Scientist: A leucine closes one helix of our target, just ahead of a short loop. The protein is a MerR family DNA-binding transcriptional regulator from Cryobacterium.

Target sequence: MLIGEFAERTGLSQRTVRHYDEIHILQASGRSDSGYRLYAPADLDRARIIRSLRALSLTHPEIKDALTTLDLVDSDPDATVSTIRRDLAILISDIEARECSLREQVRVASGFVDLLRSL

Starting minibinder: MSESEELEERIESLLERIESALEMAENGDDLEDFLEAAAKVGRSVAKVYMRYKGLSNPSASLKDLFRKLAKQYVILVVALRAFIKRAEESQ

The two are predicted to dock like this:
């Protein structure tokens, strides 16, 4: 499909679609005999991923890094999962530390509220 | 049911749980609920990975499901990093 139809189906502007091709986030799957960009059905799926990452407030460089990692999964899923498991262990440790800090903050706040209620 | 078929069902269940967790992130649900869901998913993915690595000859369908799981797990980890970054910026 050409850029006009692709932009309509993805809800992106044609300017955004061209920009994504230029920065290699979403490259056209091919070119017509006349040199126009051609997009395949699989490009719709990649655009959906990009929109989801944008909804999570990721920047274009962050999206590009995520897409590069996703592309590596197709070539070596085992190595990719192993790397992600290591990074996730660090992330889980950070989450657990943050939970502990938040629970302490709630405990302190609750104690202050109880004091105020004893008026 | 064979070990491979059981593992396929577990992967399909995990894919649904990842999608649910990502919807929590997109909808702006409570940060603590999203973090808990993501941590549970992460532990389950680790178990599935170890079982998958222990198979001598996984079927083509199981390989495809594992590849799909790996891609969705990347998205979940990226979402977690973004949420933690936003939480840090709000302090």

Where does the binder sit?

Colleague: Its third helix runs across the target's L56, that leucine, and L70, I84 and L91. All structures and binding outcomes here are computer predictions, not measurements.

Scientist: What does the first step, A39R+I84V, do?

Colleague: It gives a better predicted binder, which becomes the current lead. In the binder's second helix, A39 has no steady partner, while arginine reaches the target's I92 and forms a salt bridge with E96. The smaller V84, in the third helix, keeps the target's I95 but loses L91. The added charge pair may help, though neither swap is tested alone.

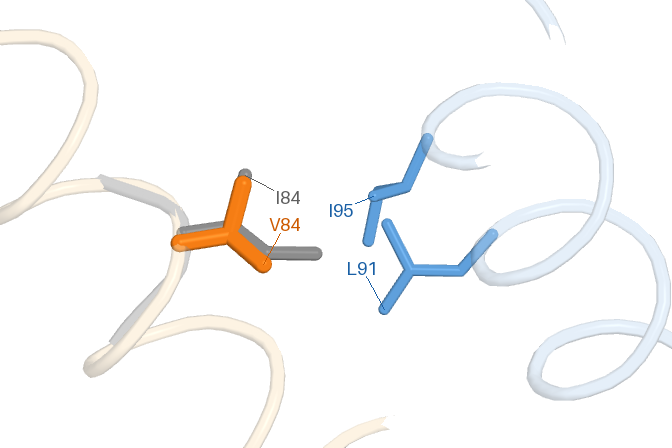
I84V beside the target's L91 and I95, with the old side chain gray, the new orange and target residues blue. Only one of the repeated predictions is pictured each time, with dashes for its possible hydrogen bonds; some don't hold up in repeat predictions, and the text doesn't count them.

Scientist: And K53Y+V74Y?

Colleague: A much poorer predicted binder, with no reliable placement on the target. The binder's K53 only grazes the target's D78, but V74 nestles among its T69, L70 and I84, where tyrosine may be too large.

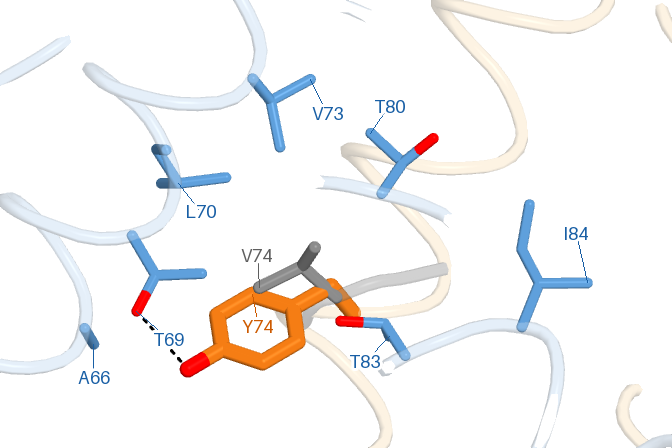
V74Y with the target's A66, T69, L70, V73, T80, T83 and I84.

Scientist: What about A25I+Y49N?

Colleague: That is a better predicted binder, so both carry forward. Either residue at 25, in the first helix, merely brushes the target's L56. At 49, in the second, tyrosine lies against the target's D78 and V81; asparagine keeps V81 and hydrogen-bonds to S82.

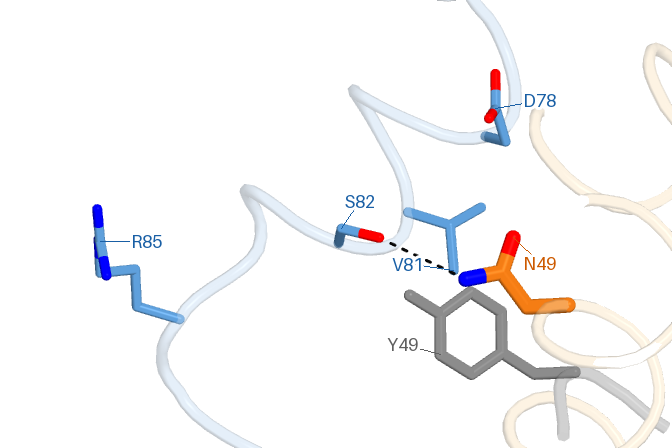
Y49N with the target's D78, V81, S82 and R85.

Scientist: How does V78A+E88L fare?

Colleague: It takes over as a better predicted binder. Alanine largely withdraws from the target's L58 and A66, and L88 gives up glutamate's salt bridge to the target's R98. The binder's R86 gains a hydrogen bond to the target's S57 backbone, but the contacts don't readily explain the improvement.

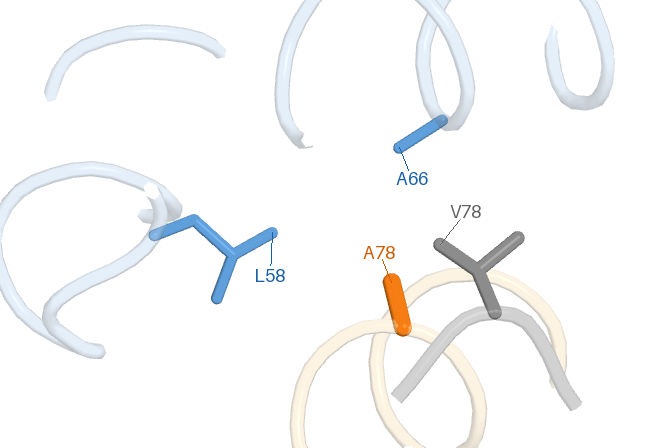
V78A with the target's L58 and A66.

Scientist: Next, F66N+Q91I?

Colleague: Predicted binding is about level, so the current lead stays. Position 66 trades packing against the target's P77 and D78 for a hydrogen bond to D78. At the binder's tail, previously unengaged, isoleucine just skims the target's R98.

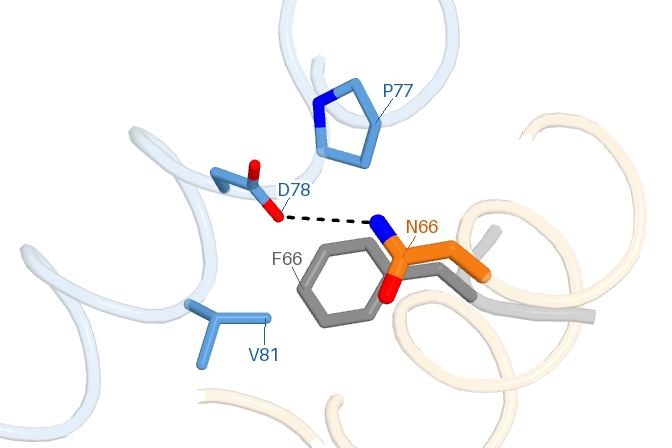
F66N with the target's P77, D78 and V81.

Scientist: And G42W+K71V?

Colleague: The result is a far poorer predicted binder. Tryptophan presses against the target's R85, L88 and A89, where glycine offers a backbone hydrogen bond to R85. Valine keeps the target's L70 but loses lysine's V73 contact and D74 salt bridge. Crowding or the lost charge could be responsible.

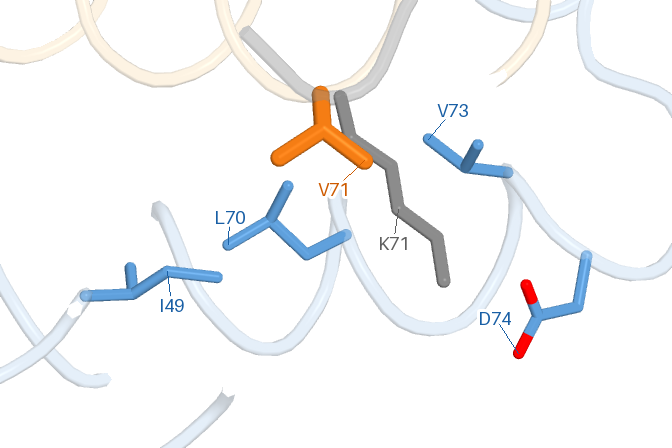
K71V with the target's I49, L70, V73 and D74.

Scientist: What happens with N49Y alone?

Colleague: It makes a much poorer predicted binder. Tyrosine spreads over the target's D78, V81, S82 and R85, yet loses asparagine's hydrogen bond to S82. A compact polar group seems to suit this largely polar patch, which suggests Y49N contributes to the earlier gain.

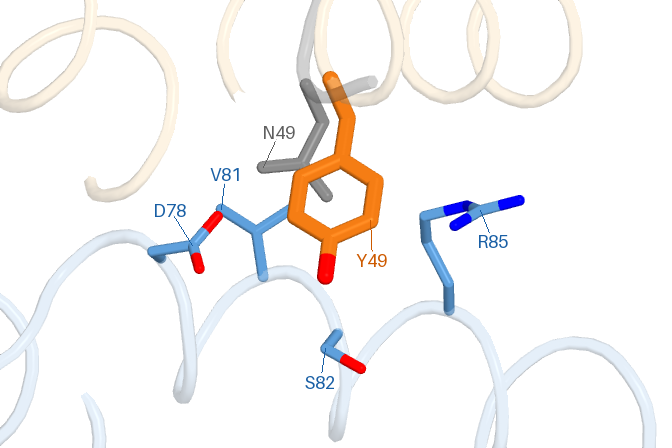
N49Y with the target's D78, V81, S82 and R85.

Scientist: And Y73F?

Colleague: A better predicted binder, and now the current lead. The binder repositions, and the ring moves from the target's V81, I84 and R85 to D87 and L88. The binder's E32 gains a salt bridge to the target's R98, though N49 loses its S82 bond. Dropping the hydroxyl may let the ring settle against leucine without burying a polar group.

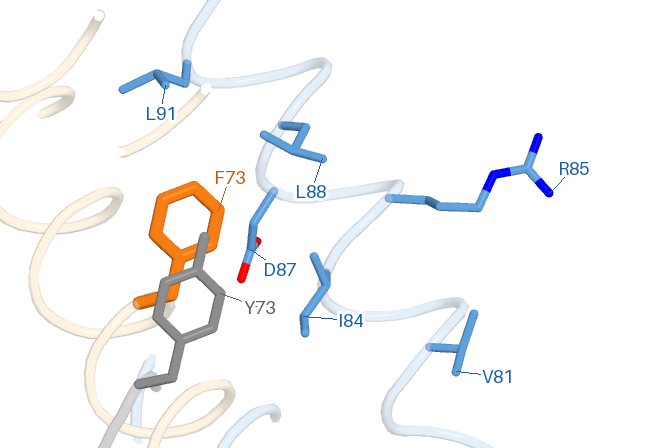
Y73F with the target's V81, I84, R85, D87, L88 and L91.

Scientist: How about I25A+A79V?

Colleague: This pair is a better predicted binder and is kept. Position 25, by now resting on the target's L56, mostly lets go, while 79 meets that leucine before and after. Valine may cover it more snugly, but the swaps' effects can't be separated.

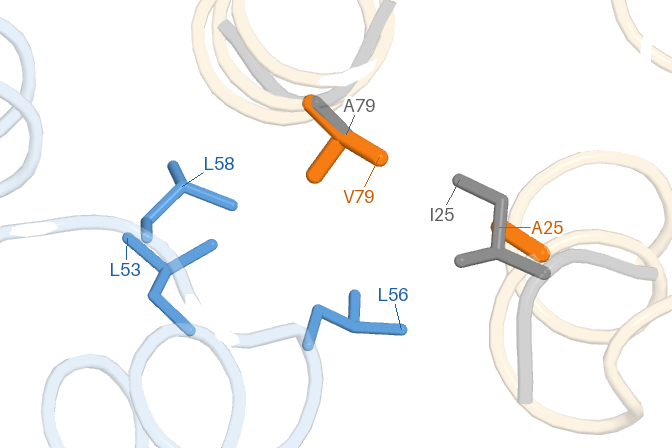
A79V and I25A with the target's L53, L56 and L58.

Scientist: What comes of L35I+K71H?

Colleague: Neither a better nor a poorer predicted binder, so it isn't adopted. Isoleucine retains the target's R98 and adds I95. Histidine keeps the target's L70, loses V73, and replaces the D74 salt bridge with a hydrogen bond, perhaps an adequate substitute.

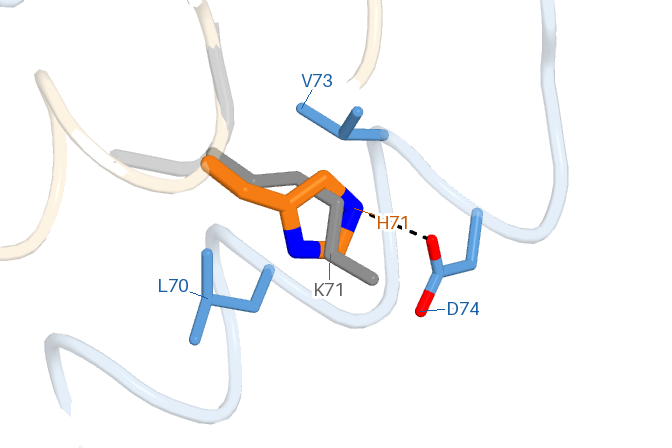
K71H with the target's L70, V73 and D74.

Scientist: And L80R?

Colleague: That one is a poorer predicted binder. Leucine fits against the target's L91, D94 and I95; arginine keeps only L91. Despite the nearby aspartate, this mostly greasy spot appears to prefer a hydrophobic side chain.

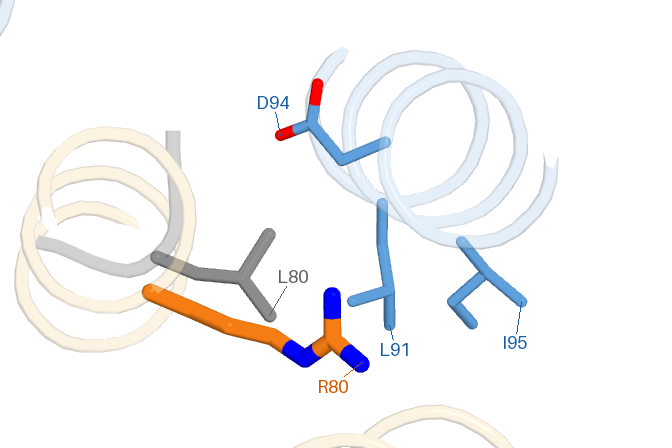
L80R with the target's L91, D94 and I95.

Scientist: What of V45P+F73W?

Colleague: A far poorer predicted binder, whose position on the target is uncertain. V45 scarcely meets the target's I84, but proline could disrupt the binder's second helix. Tryptophan could also overfill phenylalanine's place by the target's D87 and L88.

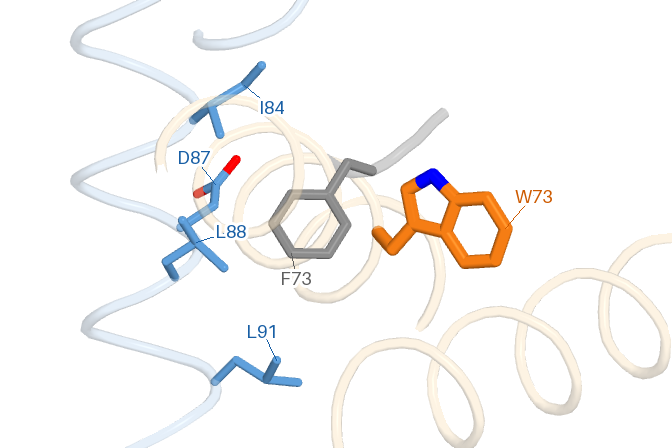
F73W laid onto the earlier design's pose, with the target's I84, D87, L88 and L91.

Scientist: And A25V+A70P?

Colleague: The pair makes a much poorer predicted binder. V25 sits more closely on the target's L56, while position 70 leaves the target's I84 for V73 and V81. The binder shifts, breaking E32's salt bridge to the target's R98. Proline plausibly distorts the third helix.

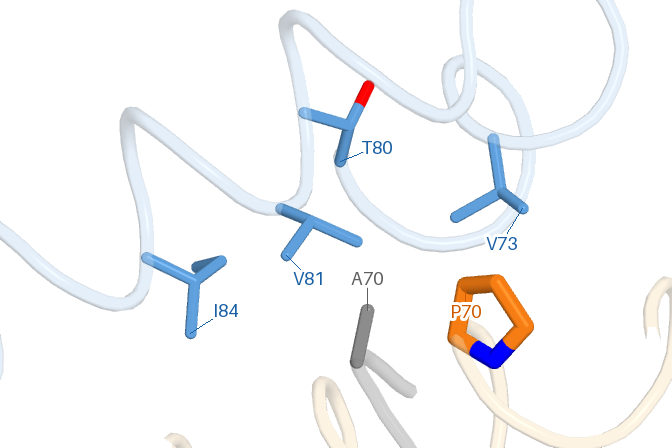
A70P with the target's V73, T80, V81 and I84.

Scientist: Does Q91S matter?

Colleague: Hardly: it is an equally good predicted binder, and the current lead stands. The binder's tail exchanges contact with the target's Q105 for a hydrogen bond to S101, apparently an even trade.

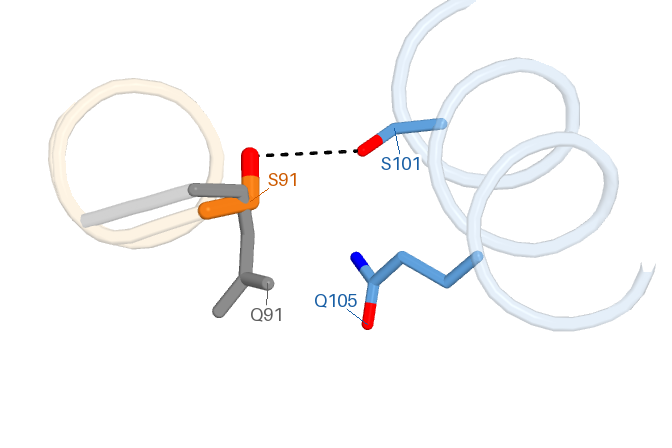
Q91S with the target's S101 and Q105.

Scientist: How does V79G+F83N come out?

Colleague: As a comparable predicted binder, not carried forward. Both original side chains lean on the target's L56. Glycine nearly loses it, while asparagine hydrogen-bonds to its backbone. The binder's L22 also moves against that leucine, possibly compensating.

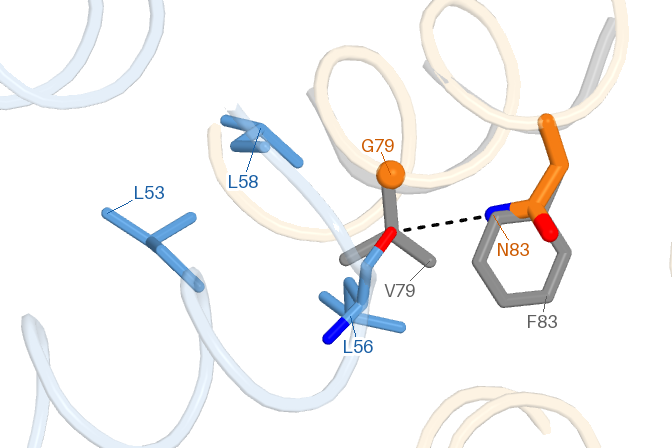
V79G and F83N with the target's L53, L56 and L58.

Scientist: And A38W+N49V?

Colleague: It is a far poorer predicted binder. Position 38 only grazes the target's L91 either way. In the current lead, N49 touches the target's V81 and I84 and hydrogen-bonds to V81's backbone; valine retains just I84. That fits a preference for asparagine, although tryptophan's bulk may contribute.

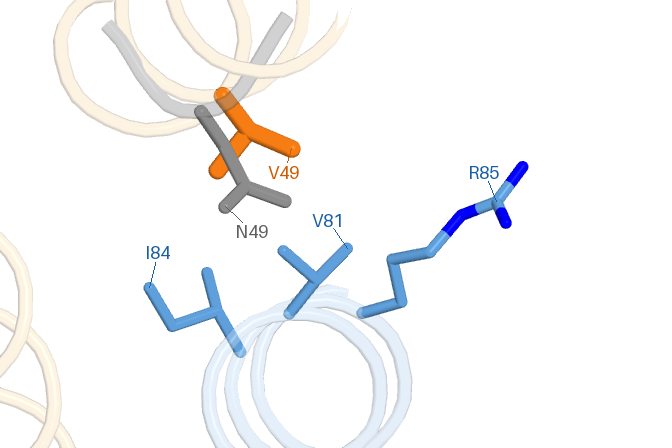
N49V with the target's V81, I84 and R85.

Scientist: What about E32R+A70L?

Colleague: A poorer predicted binder. Reversing the charge at 32 removes the salt bridge to the target's R98, leaving a faint touch on E99. Leucine at 70 meets the target's V73, P77 and V81 instead of I84, and the binder shifts. As with proline, alanine's close fit may be lost.

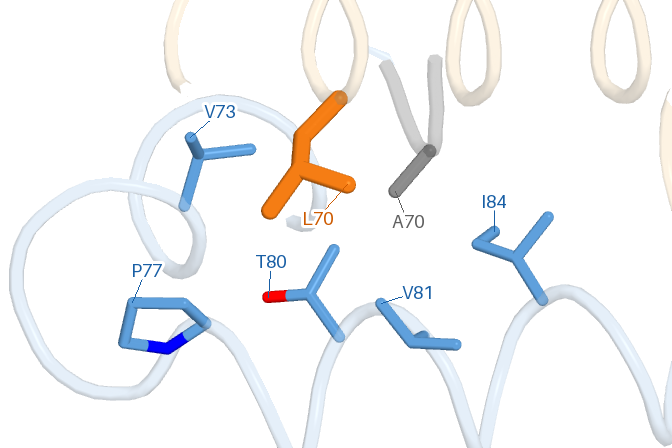
A70L with the target's V73, P77, T80, V81 and I84.

Scientist: Which design is best overall?

Colleague: The one reached with I25A+A79V. It differs from the start by A39R+Y49N+Y73F+V78A+A79V+I84V+E88L and is a far better predicted binder, with a confidently modelled interface.

Its sequence: MSESEELEERIESLLERIESALEMAENGDDLEDFLEAARKVGRSVAKVNMRYKGLSNPSASLKDLFRKLAKQFVILVAVLRAFVKRALESQ

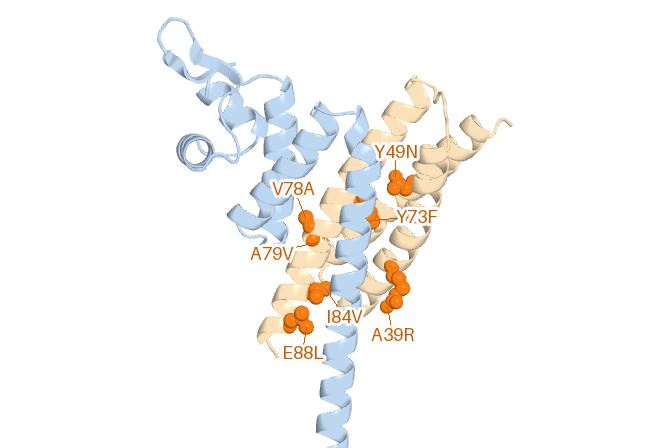
The whole final complex, target pale blue and binder pale orange, with side chains that differ from the start as orange spheres.

Scientist: So what does this target want from a binder?

Colleague: The predictions favor a hydrophobic face on the binder's third helix: F73 against the target's L88, L80 against L91 and I95, V74 against L70, and small A70 against I84. V79 and F83 cover the target's L56, though that patch tolerates alternatives.

Around this face, they favor asparagine at binder position 49, hydrogen-bonding near the target's V81, and complementary charges: the binder's E32, R39 and K71 pair with the target's R98, E99 and D74.

Single swaps argue against tyrosine at 49 or 73 and arginine at 80. Paired swaps suggest, less firmly, avoiding helix prolines, extra bulk at 38, 42, 70, 73 or 74, and losing a polar partner for the target's D74. Touching more of the target does not by itself improve predicted binding.